# Exploring substitutions in a minibinder against dihydrofolate reductase

The target was dihydrofolate reductase from Spiroplasma.

Target sequence: MITLIWAQDEKGVIGLNNRLPWNIKSEMQFFVNYTKNKKVLMGRNTWESLRLKPLPNRTNYVVTSRVIDLKHPDLIIINDFENFLNSYKNSSEELIIIGGKQIYDFSLKFANKLVVSVVKGLYEGDTFAPQINDKEFTLTETIYNDEFEVKIYTRN

Starting minibinder: SKLEEFIKEYEEKLPPAIDAFKKYKSAVENGDSEELIEERRKDFSSKLGDVLQVLFVADHYFNN

Predicted complex (target, then binder):
Amino acid sequence: MITLIWAQDEKGVIGLNNRLPWNIKSEMQFFVNYTKNKKVLMGRNTWESLRLKPLPNRTNYVVTSRVIDLKHPDLIIINDFENFLNSYKNSSEELIIIGGKQIYDFSLKFANKLVVSVVKGLYEGDTFAPQINDKEFTLTETIYNDEFEVKIYTRN
Amino acid sequence: SKLEEFIKEYEEKLPPAIDAFKKYKSAVENGDSEELIEERRKDFSSKLGDVLQVLFVADHYFNN
């Protein structure tokens, strides 16, 4: 089972100048709690943006053809992204894709579930969330919080 | 405040990690079974991971 997780504003902004435009502790806490003890997958640029890596208590899959000069039991390099995603297509085990934009765009067609944090407000941004096709995905749950809400979409 | 929230979270997560590290150290020094030593190492690693998660969120919050 493949899940995409991201945070956006009300108009779909996910970034500005390679940073989040907002700074909301409770939303970041949701992300780390949701992904804890899971298998996460990210692109090279997302990996390099982490100041603390690998993300602890998680298997970290990183999609890259370049060398990563770190050996860690929780770090696994993926060279063939499409083949790897196909292995999860029929699996009950969850793979959580945590970004960035190019990884979301490629993987969306494989996703079974989208976990979308919508922070309150409209922010200036230069990077936008993938479009969610309502013929392919159905909103199945909304979790309400003070500063954001989580919208969970399931593939039809 | 957010500073007080992070301090509280750190104060809650750090002592269990220290305790787990001491148990791991003792298992190694006592020459306990390889199975017990690995169990203690995994417990320490998990509890250290909880501390690192608090620091990850704090680092993001204060440096974003």

All structures and binding outcomes here came from computation, not from experiment.

## Glu9Leu and Asp59Ser

Glu9Leu in helix 1 with Asp59Ser in helix 2 was predicted to be strongly deleterious relative to the starting design. The original acids formed salt bridges with target Lys25 and Arg51, respectively. Losing both may explain why this candidate could not be placed reliably.

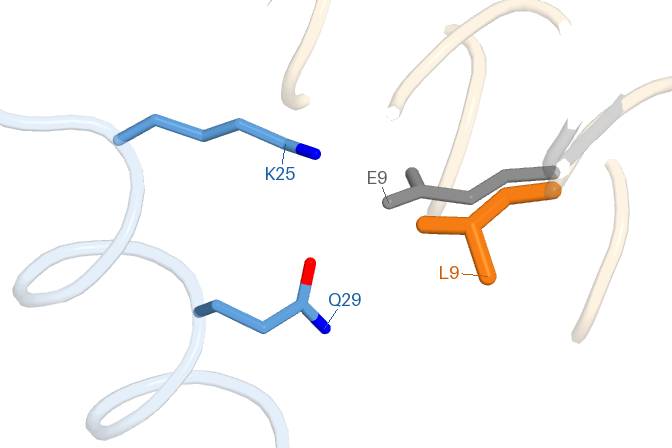
Glu9Leu overlaid on the earlier pose, with the old side chain gray, the new one orange, and target Lys25 and Gln29 blue. These views use one predicted model apiece and draw its polar contacts as dashes; the text counts only contacts that most of the models share.

## Ser45Lys and Gly49His

The calculation heavily disfavored Ser45Lys with Gly49His in helix 2. Both original residues grazed target Asn57, and the glycine also Pro56. No dependable pose emerged, perhaps because histidine needed room that glycine did not.

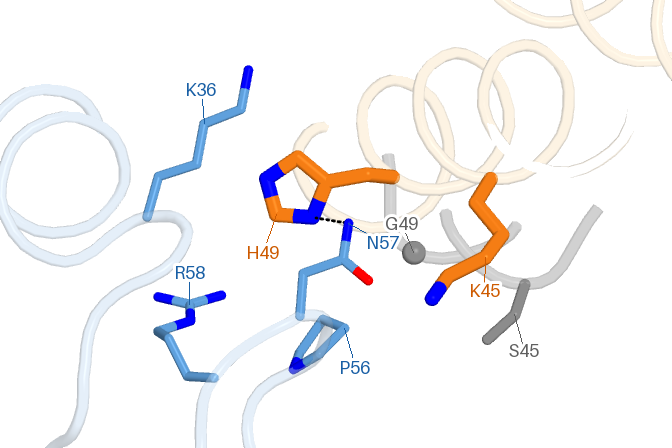
Gly49His and Ser45Lys with target Lys36, Pro56, Asn57 and Arg58.

## Glu9Gln and Val57Met

Predicted binding was greatly reduced by Glu9Gln with Val57Met. The first removed a charge paired with target Lys25, and the second lengthened a side chain resting against target Met28 and Val32. The resulting pose was uncertain, and either could have been responsible.

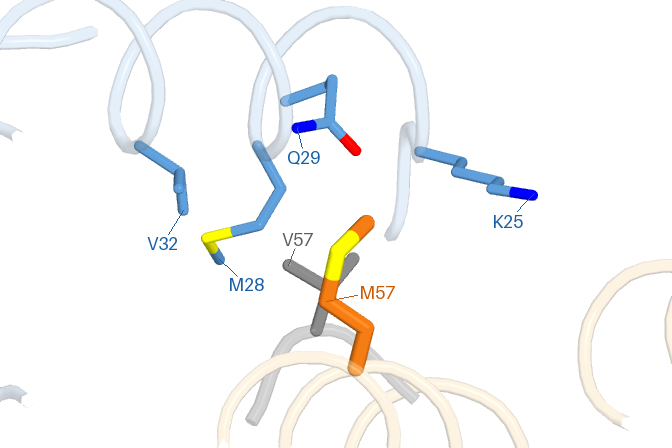
Val57Met with target Lys25, Met28, Gln29 and Val32.

## Leu55Tyr and Tyr61Ala

Together, Leu55Tyr and Tyr61Ala in helix 2 were predicted to be highly damaging. Binder Leu55 had only brushed target Leu52, whereas Tyr61 lay against target Asn23 and Lys25. Removing that ring or adding bulk at 55 may have left this candidate without a convincing placement.

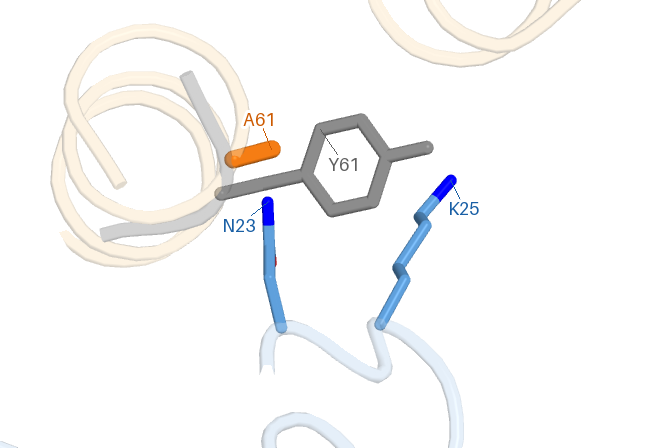
Tyr61Ala with target Asn23 and Lys25.

## Gln53Asp

Gln53Asp in helix 2 was predicted to stabilize the complex, and this candidate became the running best. Glutamine had hydrogen-bonded to target Asn33 and Arg58. Aspartate traded those bonds for a salt bridge with Arg58 while staying against target Val32, suggesting that the arginine was better matched by a negative charge than by a neutral amide.

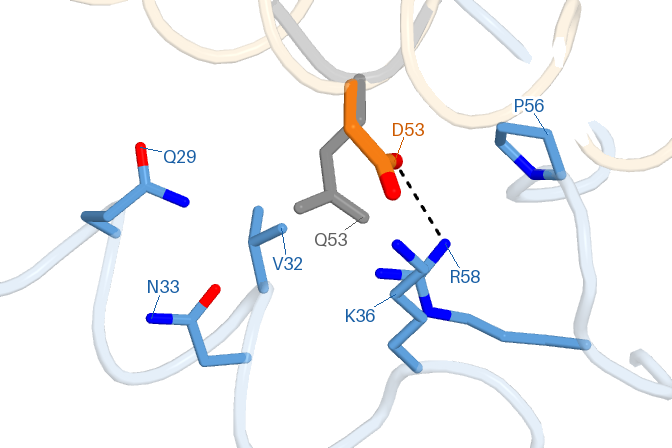
Gln53Asp with target residues including Val32, Asn33 and Arg58.

## Phe6Met and Ser46Thr

Added to the new running best, Phe6Met with Ser46Thr was strongly disfavored by the calculation. Position 6 still touched target Lys25, and position 46 kept its backbone hydrogen bond to target Asn57. However, binder Lys2 and Glu5 lost Lys25, and Tyr61 lost its packing against target Asn23, so the harm may have been indirect.

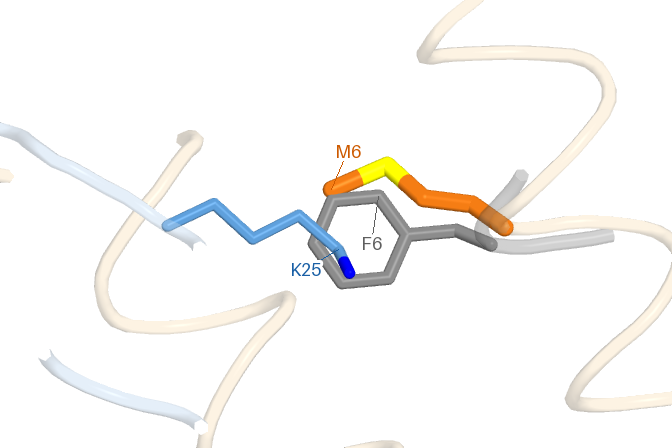
Phe6Met with target Lys25.

## Glu9Lys

Glu9Lys alone was predicted to be severely deleterious. The salt bridge to target Lys25 disappeared, the new lysine found no lasting partner, and binder Lys13 approached the similarly charged target Lys36. This positive surface appeared to call for an acid at 9, consistent with the earlier leucine and glutamine candidates.

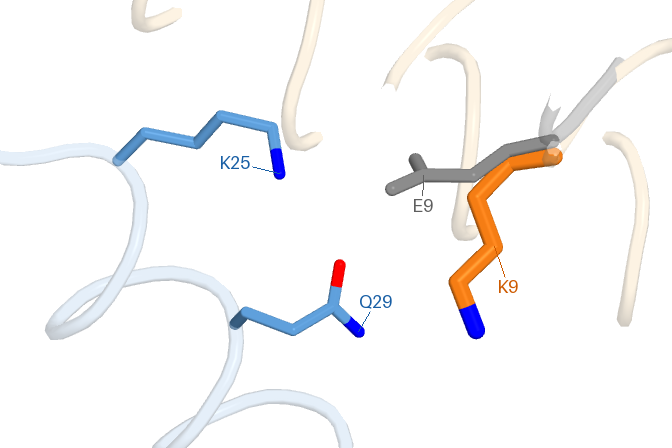
Glu9Lys with target Lys25 and Gln29.

## Phe6Tyr

Phe6Tyr in helix 1 sharply reduced predicted binding. Tyrosine added only a hydroxyl and still leaned on target Lys25, although binder Val57 lost touch with that lysine. The contacts did not explain so large an effect.

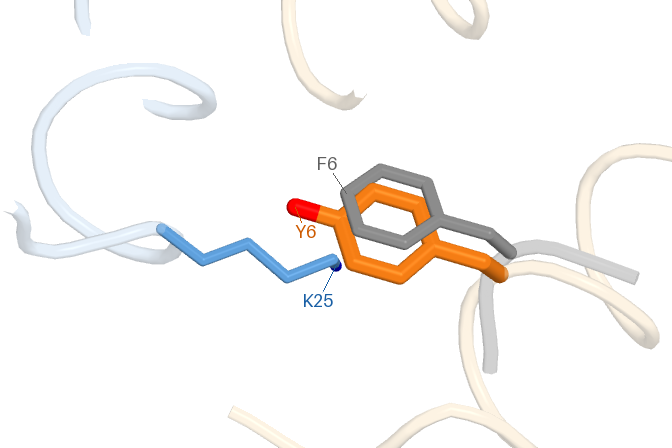
Phe6Tyr with target Lys25.

## Glu5Tyr and Asp50Arg

Combining Glu5Tyr with Asp50Arg was predicted to destabilize the complex greatly. The acids had paired with target Lys25 and Lys36, respectively. No trustworthy pose was found, plausibly because both salt bridges were forfeited and arginine would repel Lys36.

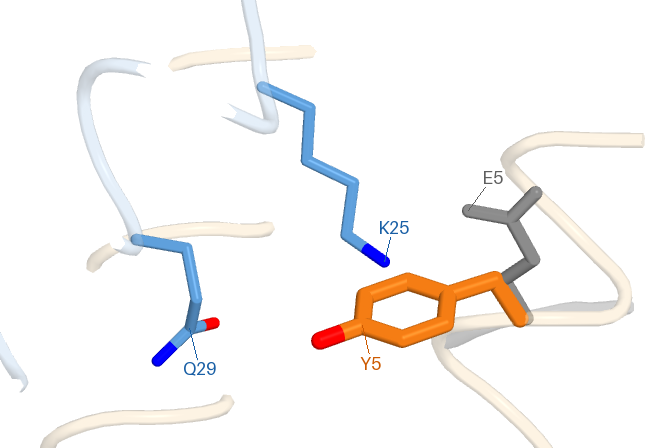
Glu5Tyr overlaid on the earlier pose, with target Lys25 and Gln29.

## Tyr61Arg and Asn63His

The calculation strongly disfavored Tyr61Arg with Asn63His, near the end of helix 2. The binder shifted: position 61 exchanged target Asn23 and Lys25 for a hydrogen bond to the Leu20 backbone, while position 63 left target Arg19 for Asn18 and Thr46. The new contacts apparently failed to compensate for the old arrangement.

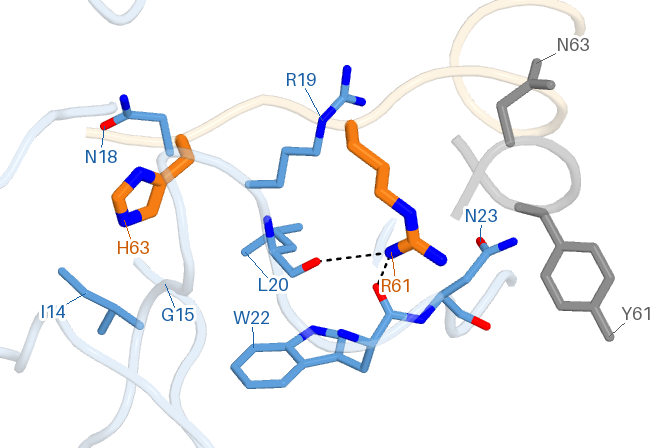
Asn63His and Tyr61Arg, with the old binder overlaid on the new pose near target Asn18, Arg19, Leu20 and Asn23.

## Lys2Glu and Ser45Thr

Lys2Glu with Ser45Thr was predicted to be deleterious. Position 45 still only skimmed target Asn57. Binder Glu2 retained contact with target Lys25 but sat near target Glu147, so repulsion between the acids was a plausible cause.

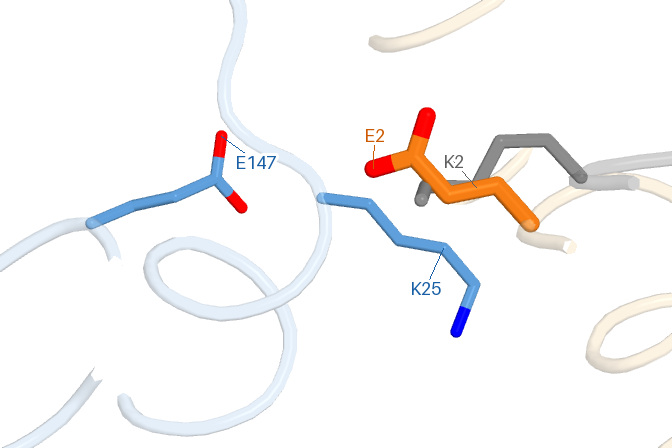
Lys2Glu with target Lys25 and Glu147.

## Leu14Lys and His60Phe

Leu14Lys with His60Phe was predicted to be beneficial, and both substitutions joined Asp53 in the running best. Position 14, in helix 1, had no persistent target contact before or after. In helix 2, His60 had rested on target Met28, whereas phenylalanine also reached Leu20 and Asn23. A larger, nonpolar ring probably suited this largely hydrophobic patch, although neither substitution was tested alone.

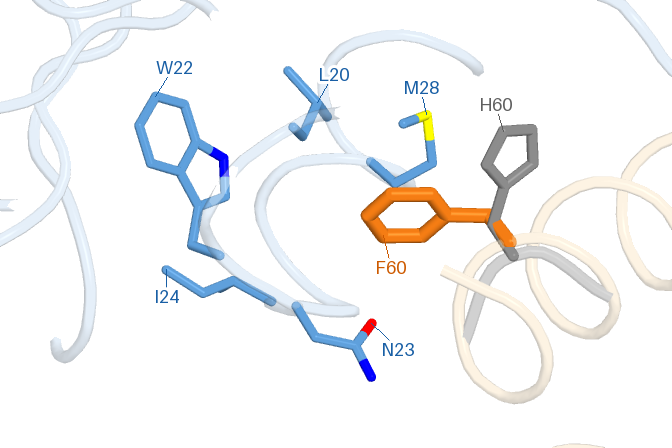
His60Phe with target Leu20, Trp22, Asn23, Ile24 and Met28.

## Tyr61Glu

Against this running best, Tyr61Glu was predicted to be very damaging. Tyrosine had covered target Asn23 and Lys25 and made a backbone hydrogen bond to Asn23, but glutamate scarcely reached either. Despite the nearby lysine, packing seemed more valuable here than negative charge.

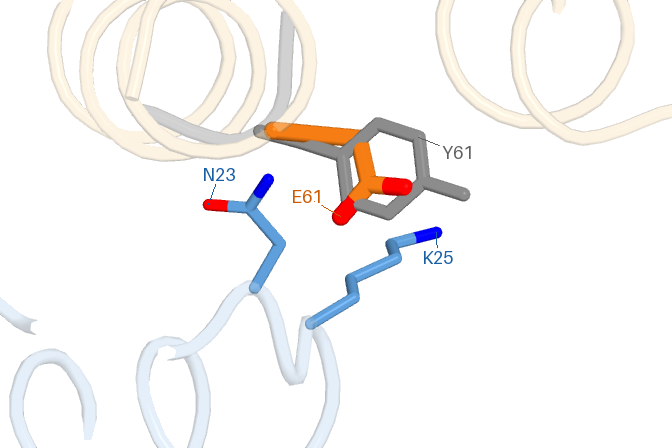
Tyr61Glu with target Asn23 and Lys25.

## Phe60Leu

Predicted binding was essentially unchanged by Phe60Leu, so Phe60 stayed. Leucine kept contact with target Met28 but not Leu20 or Asn23. Hydrophobic character may therefore have mattered more than the ring's extra reach.

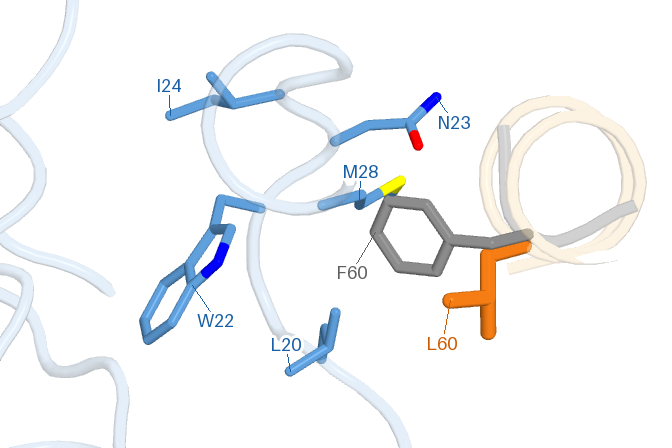
Phe60Leu with target Leu20, Trp22, Asn23, Ile24 and Met28.

## Asp50Asn and Asp53Ser

Asp50Asn with Asp53Ser reduced predicted binding. At 50, the salt bridge to target Lys36 became a hydrogen bond. At 53, serine lost the bridge to target Arg58 and hardly touched Val32. The pair again suggested the value of acids along this stretch of helix 2.

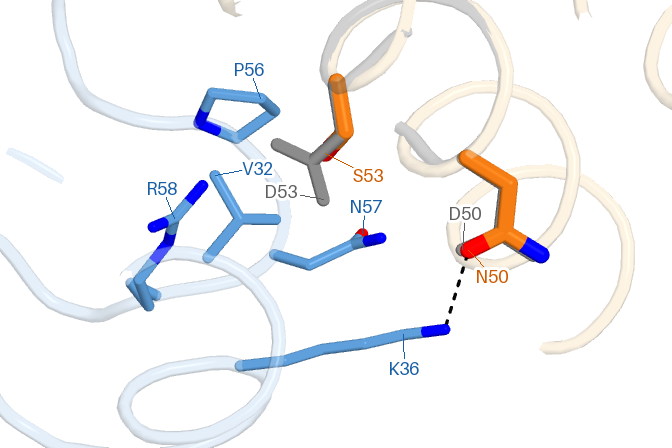
Asp53Ser and Asp50Asn with target residues including Val32, Lys36 and Arg58.

## Ile18Val and Ser45Lys

Ile18Val with Ser45Lys was predicted to be neutral and was not adopted. Neither residue at 18 engaged the target, while Lys45 replaced a glancing contact with target Asn57 by a salt bridge to target Asp74, without evident benefit. This tolerance pointed toward Gly49His as the earlier problem, though the background had since changed.

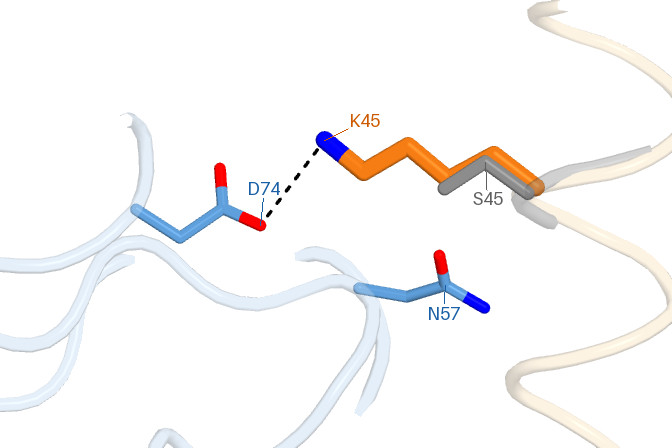
Ser45Lys with target Asn57 and Asp74.

## Ser45Lys and Tyr61Val

Pairing Ser45Lys with Tyr61Val was predicted to be tolerated, with no gain over the running best, which was retained. Lys45 again paired with target Asp74. Valine preserved the backbone hydrogen bond to target Asn23 and the packing against Lys25, suggesting that a ring at 61 was dispensable, at least alongside Lys45.

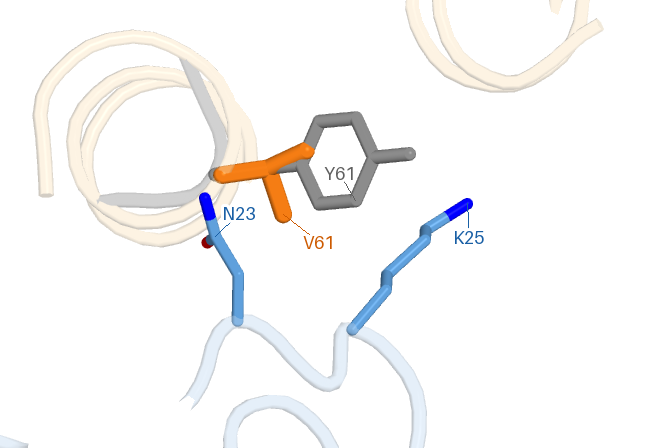
Tyr61Val with target Asn23 and Lys25.

## Ile18Val

On its own, Ile18Val left predicted binding about the same and was not kept. This helix 1 position made no lasting target contact with either side chain, which probably explained why trimming a methyl group mattered little.

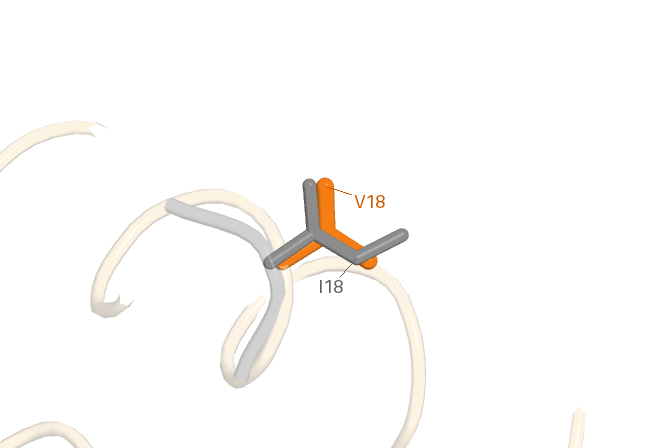
Ile18Val, with no target residue close enough to draw.

## The final design and what the predictions favored

The overall best carried Leu14Lys, Gln53Asp and His60Phe. Its predicted binding was greatly improved over the start, and its interface was modelled with confidence.

Final minibinder: SKLEEFIKEYEEKKPPAIDAFKKYKSAVENGDSEELIEERRKDFSSKLGDVLDVLFVADFYFNN

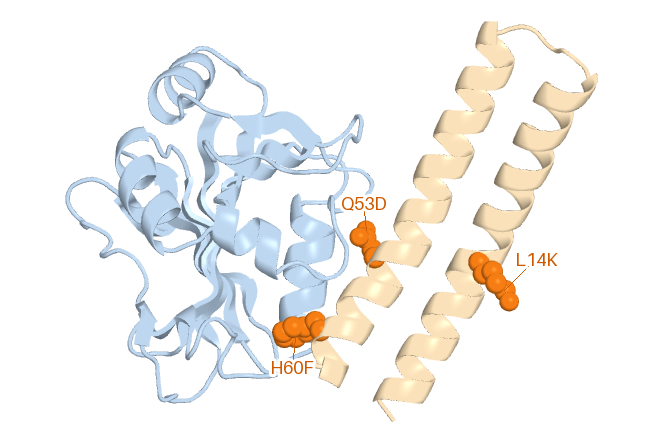
The final complex, with the target pale blue, the binder pale orange and side chains that differ from the start as orange spheres.

The predictions favored acids facing the target's positive residues: binder Glu5 and Glu9 at Lys25, Asp50 at Lys36, Asp53 at Arg58 and Asp59 at Arg51. The evidence was clearest at 9 and 53, where single substitutions were tested.

They also favored a nonpolar face on helix 2. Binder Leu52, Phe56, Val57 and Phe60 covered a surface including target Leu20, Met28, Val32, Leu50, Leu55 and Pro56. Position 60 accepted phenylalanine or leucine. Position 61 did best with a side chain able to lie against target Lys25, either tyrosine or, alongside Lys45, valine. At position 6, phenylalanine was preferred even over tyrosine.

The calculations argued against lysine at 9, glutamate at 61 and neutralizing 50 and 53 together. Less certainly, because the substitutions came in pairs, they also argued against bulk at binder Gly49 and an acid at position 2, beside target Glu147.